# Reading a Carrier Domain's Helix: An Antibody, Swap by Swap

Carrier domains are small helical proteins that ferry chemical intermediates between enzymes. The target here is a carrier domain-containing protein from *Nocardia asteroides*, and the antibody site on it sets a mixed chemical problem. A greasy helical stretch (V42, L44, L45, A46, M48, V49) runs through the middle. Positive charges (R35, K38, K43) sit toward one end, and acidic residues (E52, D60, D61) lie near W59 toward the other. A binder has to cover the grease and still satisfy the charges.

All structures and outcomes below are computed; nothing here was measured.

Target sequence: MTHAELVSKLVEILGEVTEGAVPPNVDTTGPQSIRALKLTSVKLLAFMVEVEDVLGIEWDDDMAPDTTASFEALAGYIYRQQQEAGAR

The binder is an antibody Fv with two chains, VH and VL, each numbered sequentially from its first residue.

Starting design, VH and VL: VH: QVQLVQSGAEVKKPGASVKVSCKASGYNSNFVTIQWVRQAPGQGLEWMGEILYISSEVEYTENFKDRVTMTRDTSTSTVYMELSSLRSEDTAVYYCARVEVEPSTGKIVSVWGQGTLVTVSS VL: DIQMTQSPSSLSASVGDRVTITCGASENTYNDLNWYQQKPGKAPKLLIYGANKLEDGVPSRFSGSGSGTDFTLTISSLQPEDFATYYCQNNAIPEYTFGQGTKVEIK

Co-folded model of the target and the binder:
């Protein structure tokens, strides 16, 4: 998937996990675009679990804290993993 | 089943710091948050904050944000809560609570440590 | 932050009684509300999450109901082991505040 397609997919997944509280037209720009949403820890955990399940990724044990702060950073993390898996 | 084992009771003087550990036995999942809750003698539960285990992202209550630090050590499956500038009103039992979201069902699994008594006295 | 108000603060009941405890939130919780049981000298134990979902291993005599700002914990037939303090917790809005607790005592 492209980075832009990943951002769109992440918004879709987050909308499902939050039962529509996060709308499809949420602002995805900037380094705090997820953090600014003030998700509960349970909703953020459910989001990360669903992202792993839907996109087939594995979260690193020492993942940088800012990776989940924005849609752009998270999409970049996932994009890199998909390129590494494809290169194998 | 996951169990949380906390460090032992501590006696501190006012102005000191305390660092309480919370170790998960049998821990296999990074999809957890570790919350810290304290209870003063004869009082209710007070939520202090949490650490999202996988990313180390923290959230602290306004009451504690200037005095609390939560950290994790993935190599030992341990989280820590450090409270500085202790006062007599910080005398309480400090609990860690592990909250997990089960991937296949979305169920919440909540497990609590045994508690750590911290006594602050002159 | 969200304020959680439990009622009553305490009650006395007999084994076999139906017990009802209420929890009011100052803001909409979107049904992200937990109920806990705590016995003296013990850690709290999660009973109910998401307002009405029973944690595994919790007896079916416990149930949760309500939505938005008004929630109820019900014990359909009180047992000797149910004499404890019960807490609600907002799990929707940080800070995740607890109600002040409801102590259930033997009559």
């Amino acid at each position: 998937m492209t980075h832009a397609e990943l951002v769109s997919k992440l918004v879709e997944i987050l909308g499902e996990v939050t039962e529509g509280a996060v709308p499809p037209n949420v602002d995805t720009t900037g380094p705090q675009s997820i953090r600014a949403l003030k998700l509960t820890s349970v909703k953020l955990l459910a989001f990360m679990v669903e992202v792993e399940d839907v996109l087939g990724i594995e979260w690193d044990d020492d993942m940088a804290p800012d990776t989940t702060a924005s849609f752009e950073a998270l999409a970049g993390y996932i994009y890199r993993q998909q390129q590494e898996a494809g290169a194998r | 089943q996951v169990q949380l084992v906390q460090s032992g009771a501590e006696v501190k003087k006012p102005g000191a710091s305390v660092k309480v550990s919370c170790k998960a036995s049998g821990y296999n999942s990074n999809f957890v948050t570790i919350q810290w809750v304290r209870q003063a003698p004869g009082q209710g539960l007070e939520w202090m904050g949490e650490i999202l285990y996988i990313s180390s992202e923290v959230e602290y209550t306004e009451n504690f944000k200037d005095r609390v630090t939560m950290t994790r050590d993935t190599s030992t499956s341990t989280v820590y809560m450090e409270l500085s500038s202790l006062r007599s009103e910080d005398t309480a039992v400090y609990y860690c609570a592990r909250v997990e979201v089960e991937p296949s069902t979305g169920k919440i699994v909540s497990v609590w440590g045994q508690g750590t008594l911290v006594t602050v006295s002159s | 932050d969200i304020q959680m108000t439990q009622s009553p603060s305490s009650l006395s009941a007999s084994v076999g009684d139906r017990v009802t405890i209420t929890c009011g939130a100052s803001e909409n919780t979107y049904n992200d509300l937990n109920w806990y049981q705590q016995k003296p000298g013990k850690a709290p134990k999660l009973l109910i999450y998401g307002a009405n979902k029973l944690e595994d291993g919790v007896p079916s005599r416990f149930s949760g109901s309500g939505s938005g700002t008004d929630f109820t914990l019900t014990i359909s037939s009180l047992q000797p082991e149910d004499f404890a303090t019960y807490y609600c917790q907002n799990n929707a809005i940080p800070e995740y505040t607890f109600g002040q607790g409801t102590k259930v005592e033997i009559k």

In the starting model, VH lies over the helix and the acidic end. VL reaches the target mainly through Y96, near T40 and S41. Each round below is compared with the current lead.

## Round 1: VL N91R/P94A/Y96R

These three swaps sit in CDR-L3. Y96 packs against the target's T40 and hydrogen-bonds to the backbone of S41. N91 lightly touches T40 and V42, and P94 does the same to K38.

The triple swap is predicted to bind worse, so the starting design remains the lead. The model settles on no reliable placement for the new side chains, so contacts can't explain the result. Losing the tyrosine, with its aromatic ring and its hydrogen bond, is a plausible cause, but the three swaps can't be separated.

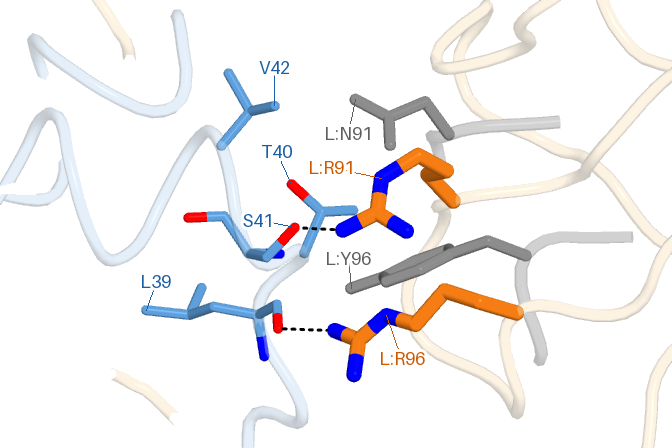
VL Y96R and N91R, drawn with target residues L39, T40, S41 and V42; old side chains are gray, new ones orange and the target's blue. In every panel, a dashed line is a polar contact in that particular model; the text follows the consensus of the predictions, so the two can differ.

## Round 2: VL N31K

N31 is in CDR-L1 and has no lasting contact with the target. The swap trades a neutral amide for a positive charge.

By the model, the lysine version is more likely to bind, and it becomes the current lead. K31 makes no steady contact either, so the interface doesn't show why. The target is rich in acidic residues, and a general long-range attraction may be at work.

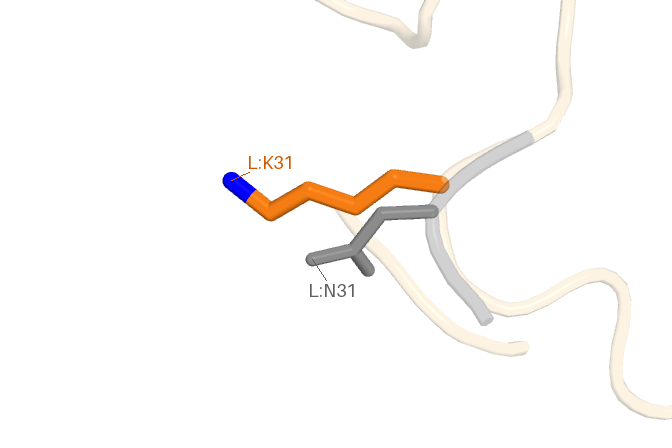
VL N31K, with no target residue close enough to be drawn.

## Round 3: VH F31K

F31, in CDR-H1, lies against the target's V49, E52 and W59. The swap replaces an aromatic ring with a long, charged chain.

The calculation favors it, and K31 is carried forward. The lysine still packs on all three residues and adds a salt bridge to E52. Opposite charges meeting there probably help, though neighboring contacts move too. VH N30 now hydrogen-bonds to the backbone of W59, and VH S55 to T68, while VH T33 no longer packs on S41.

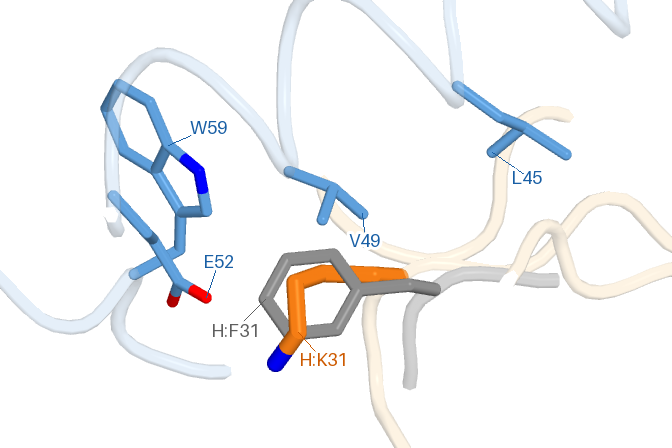
VH F31K, with target residues L45, V49, E52 and W59.

## Round 4: VH V32I

V32 is next door in CDR-H1 and only grazes the target's L45. Isoleucine is slightly larger and just as greasy.

The calculation neither favors nor disfavors this one to any real degree, and the lead stays as it was. I32 grazes L45 just as V32 did. VH I54 gains packing on M48, while VH L52 loses T68 and VH V101 loses V42. So small a change in size and character may simply matter little here.

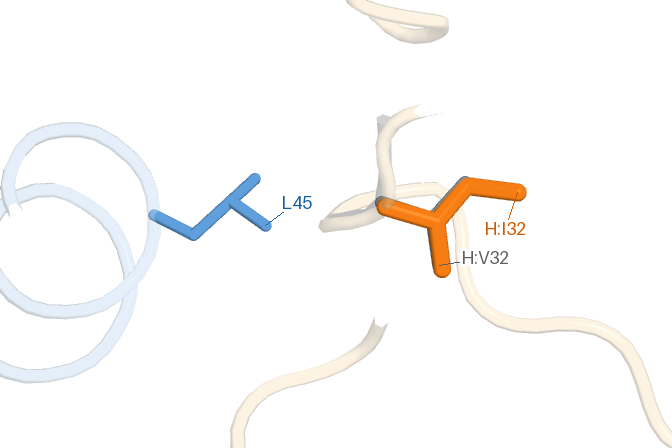
VH V32I, with target residue L45.

## Round 5: VH N30Q/L52I/S55G/P103Y

Four VH swaps arrive together. N30 hydrogen-bonds to D61 and to the backbone of W59. L52 packs on L44 and T68, S55 hydrogen-bonds to T68, and P103 packs on V49.

The set is predicted to bind worse and is dropped. Y103 spreads over V17, A46, V49 and E50, yet that extra contact doesn't rescue the design. Q30 keeps D61 but loses the W59 backbone, and G55, having no side chain, can't keep the bond to T68. Those lost polar contacts may be the cost, though the round can't say which swap matters most.

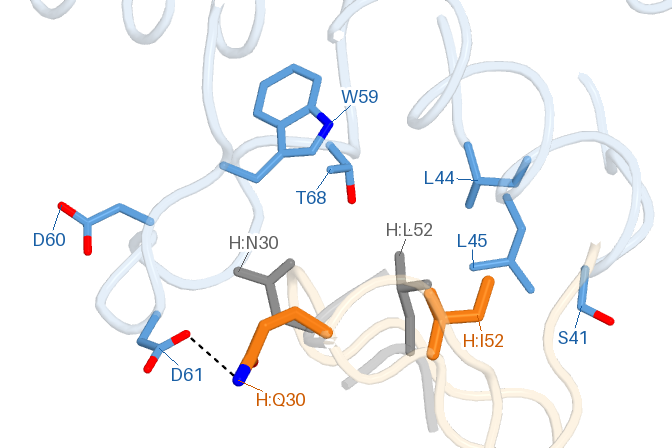
VH N30Q and L52I, with target residues S41, L44, L45, W59, D60, D61 and T68.

## Round 6: VH N30H/K31H with VL N91M

Two neighbors in CDR-H1 become histidines: N30, bonded to D61 and the W59 backbone, and K31, with its salt bridge to E52. In VL, N91 lightly touches T40 and V42.

This combination is less likely to bind, by the model, and the lead stands. H31 keeps a hydrogen bond to E52 and its packing on V49 and W59, and M91 touches the target no more than N91 did. H30 holds D61 but, like glutamine before it, loses the W59 backbone. That shared loss is a reasonable suspect.

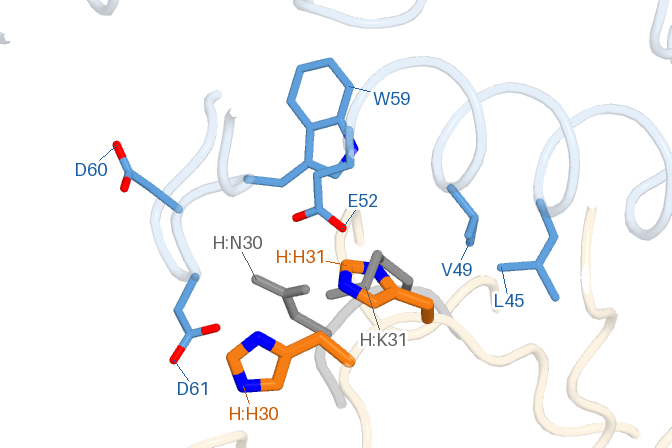
VH K31H and N30H, with target residues L45, V49, E52, W59, D60 and D61.

## Round 7: VH S55N

S55, in CDR-H2, hydrogen-bonds to the target's T68. Asparagine is also polar, but longer.

The swap is predicted to bind better, and N55 joins the lead. The bond to T68 survives. Nearby, VH L52 exchanges its packing on T68 for L45, and VH I54 gains M48. The larger polar side chain may suit T68 while its neighbors settle onto the greasy helix.

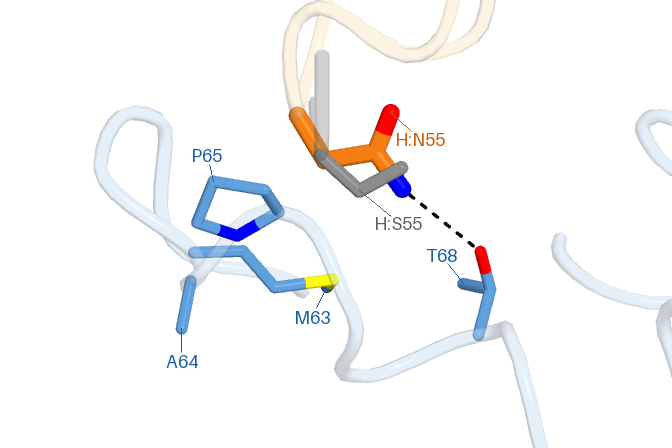
VH S55N, with target residues M63, A64, P65 and T68.

## Round 8: VH E50K with VL N91F/Y96D

E50, in CDR-H2, hydrogen-bonds to the target's S41. In VL, Y96 bonds to the backbone of S41, and N91 makes only light contact.

The calculation strongly disfavors the trio, which is set aside. K50 keeps its bond to S41, and F91 gains packing on V42. D96, however, merely grazes S41. Losing the tyrosine is again a likely contributor, but E50K can't be cleared.

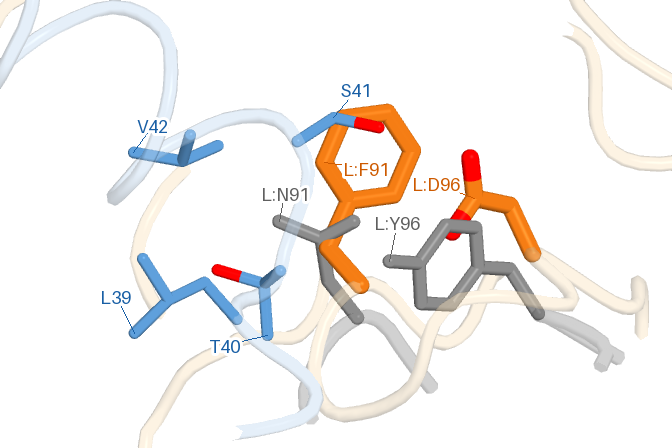
VL N91F and Y96D, with target residues L39, T40, S41 and V42.

## Round 9: VH L52V/I54L with VL Y96R

L52 packs on the target's L45, and I54 on M48, W59 and M63. Both are in CDR-H2. VL Y96 still holds the S41 backbone.

Together these swaps are far less likely to bind, by the model, so none is kept. L54 repeats all of I54's contacts. V52 shifts from L45 to S41, and R96 only brushes S41 and V42. As with aspartate, the missing tyrosine bond is the plainest loss.

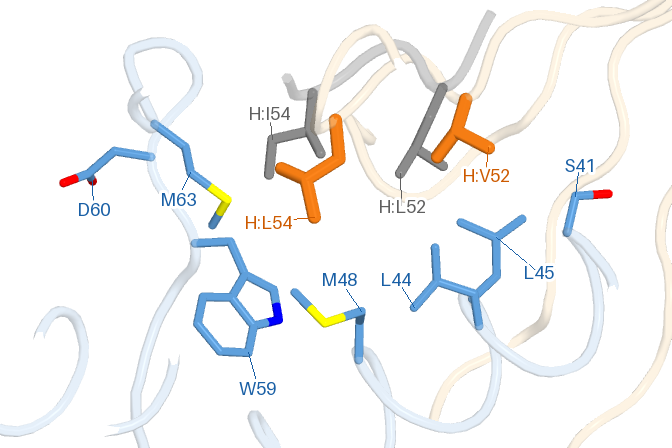
VH I54L and L52V, with target residues S41, L44, L45, M48, W59, D60 and M63.

## Round 10: VH V32I/T33L/E50Y/V99P

T33 packs on the target's L45, E50 bonds to S41, and V32 and V99 make light contact around L45 and V42.

The design is predicted to bind much worse, and the lead is unchanged. No dependable placement emerges for the new residues, so contacts offer no explanation. V32I made little difference alone, which points suspicion at the other three swaps or at their combination.

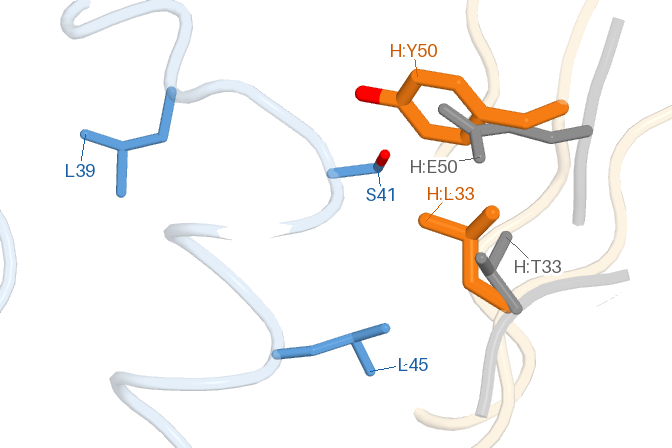
VH T33L and E50Y, with target residues L39, S41 and L45.

## Round 11: VH K31I

K31 packs on V49, E52 and W59 and forms the salt bridge to E52. Isoleucine keeps the grease but drops the charge.

The model sees essentially no difference, and K31 stays. I31 gives up E52 but packs on L45, V49 and W59. Greasy contact may make up for the lost charge, so the salt bridge looks useful rather than essential.

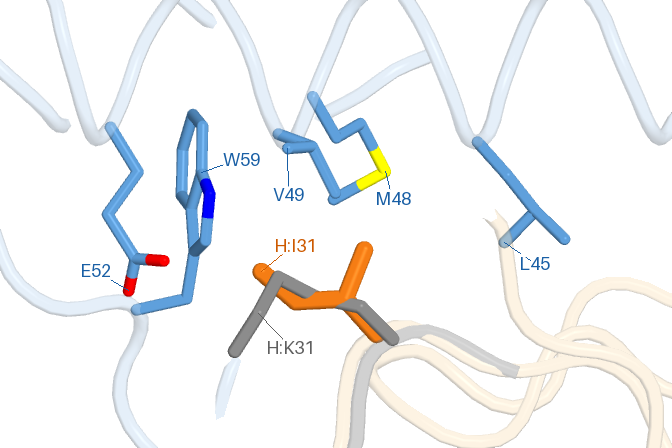
VH K31I, with target residues L45, M48, V49, E52 and W59.

## Round 12: VH V101M

V101, in CDR-H3, packs on the target's L45 and A46. Methionine is longer and more flexible.

The calculation disfavors the swap, and V101 remains. M101 keeps A46 but loses L45, as does VH L52 nearby. The longer side chain probably fits this greasy patch less neatly.

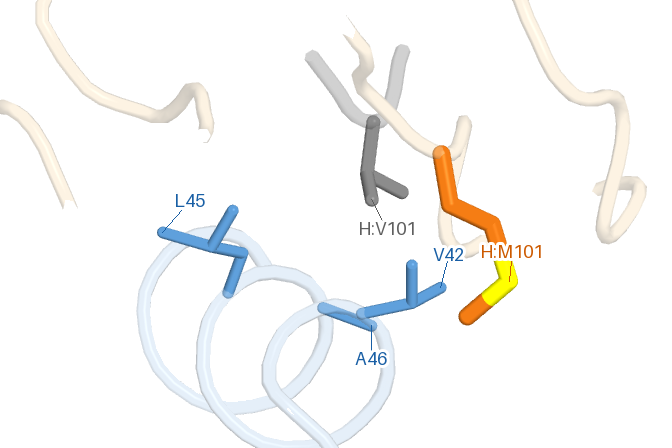
VH V101M, with target residues V42, L45 and A46.

## Round 13: VH K31Y with VL D32Y/N91G

VH K31 holds E52, VL D32 forms a salt bridge with the target's K43, and VL N91 touches T40 and V42 lightly.

This set is far less likely to bind, by the model, and is not adopted. None of the new side chains is placed with confidence. D32Y removes the negative charge facing K43, which may well hurt, but no swap was tested alone.

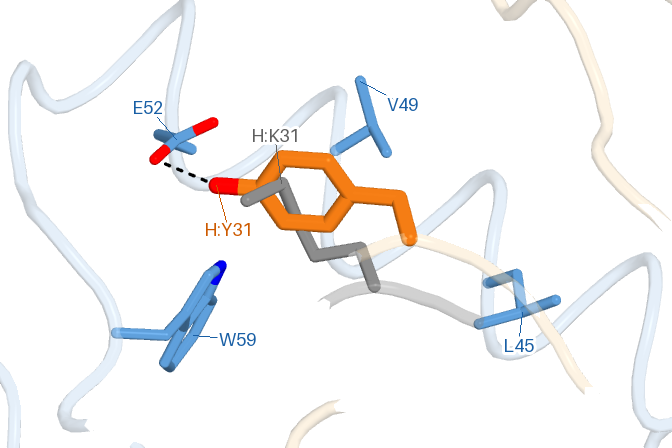
VH K31Y, with target residues L45, V49, E52 and W59.

## Round 14: VH Y53I/P103S/S104P

Y53 in CDR-H2 and S104 in CDR-H3 have no steady contact with the target. P103 packs on V49.

The trio is favored by the calculation and becomes the current lead. The contacts don't explain it: S103 only skims V49, and I53 and P104 make no lasting contact. The benefit belongs to the set.

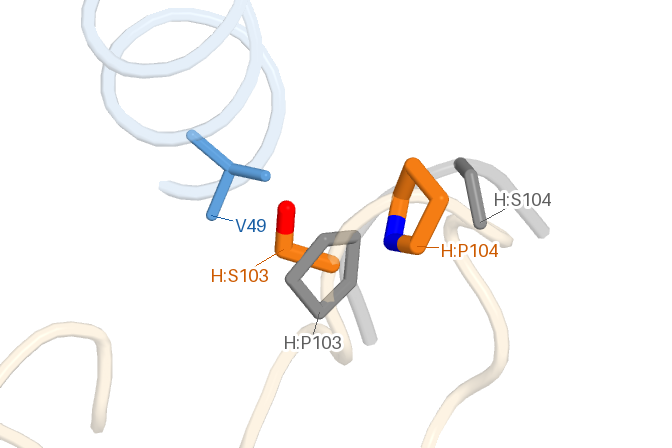
VH P103S and S104P, with target residue V49.

## Round 15: VH I108Y

I108, late in CDR-H3, lightly touches the target's V42. Tyrosine brings a larger ring and a hydroxyl.

It is predicted to bind worse, and I108 stays. Y108 touches V42 just as lightly, and VH S103 even gains a hydrogen bond to the target's E50. The contacts leave the result unexplained, though a bulky, partly polar ring may suit this greasy spot less well.

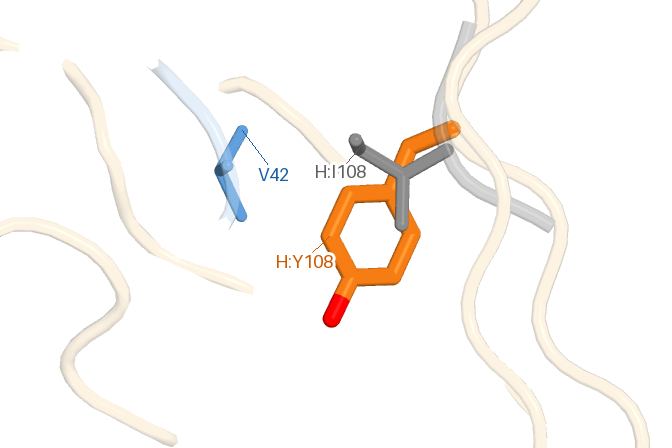
VH I108Y, with target residue V42.

## Round 16: VH I54L/V99L/S110R with VL I93T

I54 packs on M48, W59 and M63, while V99 grazes V42 and L45. VH S110 and VL I93 have no steady contact.

By the model, this four-part change is more likely to bind, and all of it is carried forward. L54 keeps the contacts of I54, L99 now packs on V42, and T93 lightly touches T40. VL Y96 also gains a hydrogen bond to the V42 backbone. Fuller greasy cover of V42 may help, but credit can't be divided.

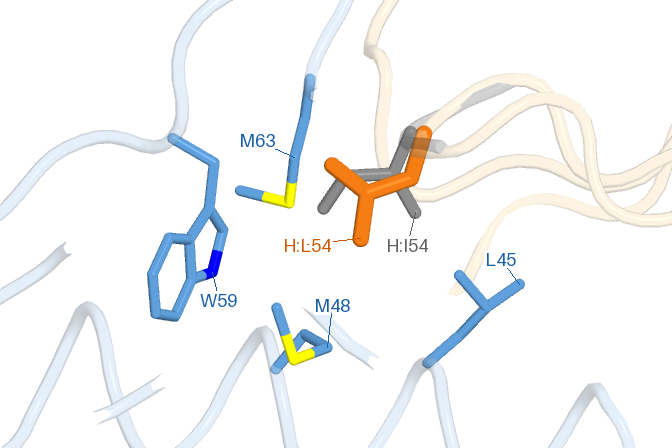
VH I54L, with target residues L45, M48, W59 and M63.

## Round 17: VL T93V

T93, in CDR-L3, lightly touches the target's T40. Valine has a similar size but no hydroxyl.

The calculation disfavors the swap, so T93 stays. V93 has no steady contact, and several VH contacts fade, including T33 on L45 and L52 on S41. Losing a polar group beside T40 is a plausible reason.

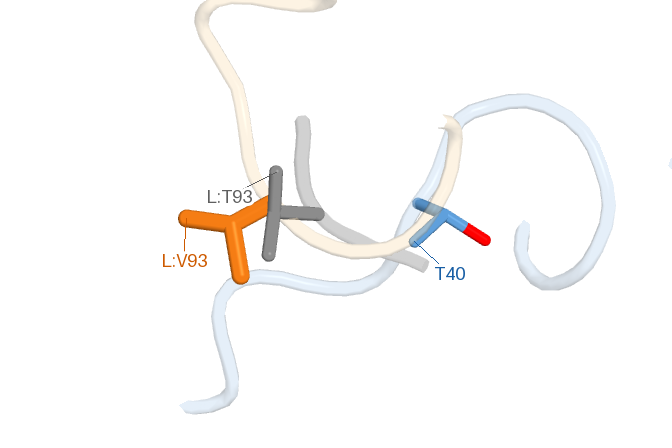
VL T93V, with target residue T40.

## Round 18: VH L52I/L54W with VL P94A

L52 packs on the target's S41, L54 on M48, W59 and M63, and VL P94 lies lightly against K38, L39 and T40.

The combination is predicted to bind worse and is not kept. W54 retains L54's contacts and adds T68, but VH N55 loses its hydrogen bond to T68 and VH N30 its bond to the W59 backbone. Tryptophan's bulk may disturb these neighbors, though the other swaps could contribute.

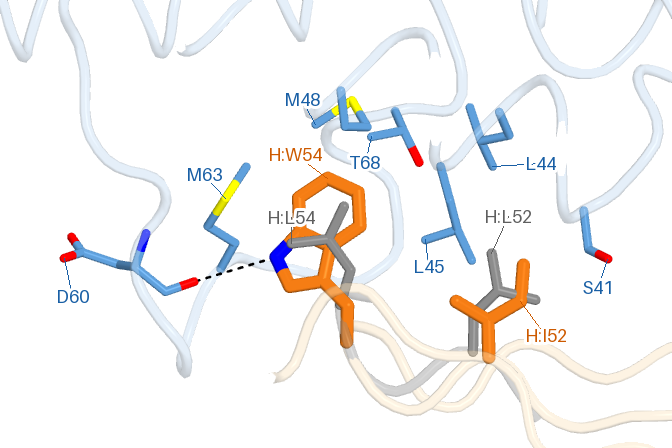
VH L54W and L52I, with target residues S41, L44, L45, M48, D60, M63 and T68.

## The final design

The best design overall is the lead set in round 16, predicted to bind far better than the starting one.

Final design, VH and VL: VH: QVQLVQSGAEVKKPGASVKVSCKASGYNSNKVTIQWVRQAPGQGLEWMGEILILNSEVEYTENFKDRVTMTRDTSTSTVYMELSSLRSEDTAVYYCARLEVESPTGKIVRVWGQGTLVTVSS VL: DIQMTQSPSSLSASVGDRVTITCGASENTYKDLNWYQQKPGKAPKLLIYGANKLEDGVPSRFSGSGSGTDFTLTISSLQPEDFATYYCQNNATPEYTFGQGTKVEIK

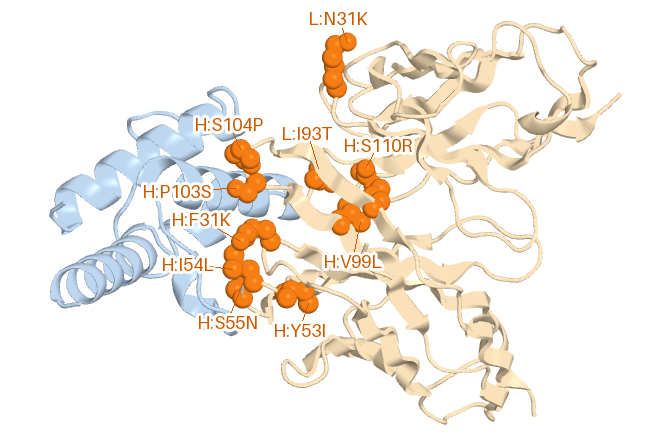
The whole final complex, with the target pale blue, the binder pale orange and the side chains that differ from the start shown as orange spheres.

## What this target wants from a binder

The predictions favor a greasy center with polar, well-matched edges. Over the helix, VH 52, 54, 99, 101 and 108 call for compact aliphatic side chains. Methionine at 101 and tyrosine at 108 each did worse alone, and tryptophan at 54 appeared only in a losing set.

At the acidic end, VH N30 is worth keeping for D61 and the W59 backbone, since both replacements lost the backbone bond in sets that fared worse. Lysine at VH 31 improves on phenylalanine, although isoleucine does about as well. At VH 55, asparagine is preferred to serine for reaching T68.

Toward the other end, VL Y96 looks central: every set that replaced it fell, whether with arginine or aspartate, though never in isolation. VL D32 matches K43, VH E50 bonds to S41, and VH E57 pairs with R35. Sets that changed D32 or E50 did much worse, while E57 was never tested. Threonine is favored over valine at VL 93, and lysine over asparagine at VL 31, despite its lack of direct contact.

The main things to avoid are giving up Y96, adding bulk where a small greasy side chain already fits, and trading a polar contact for mere surface coverage.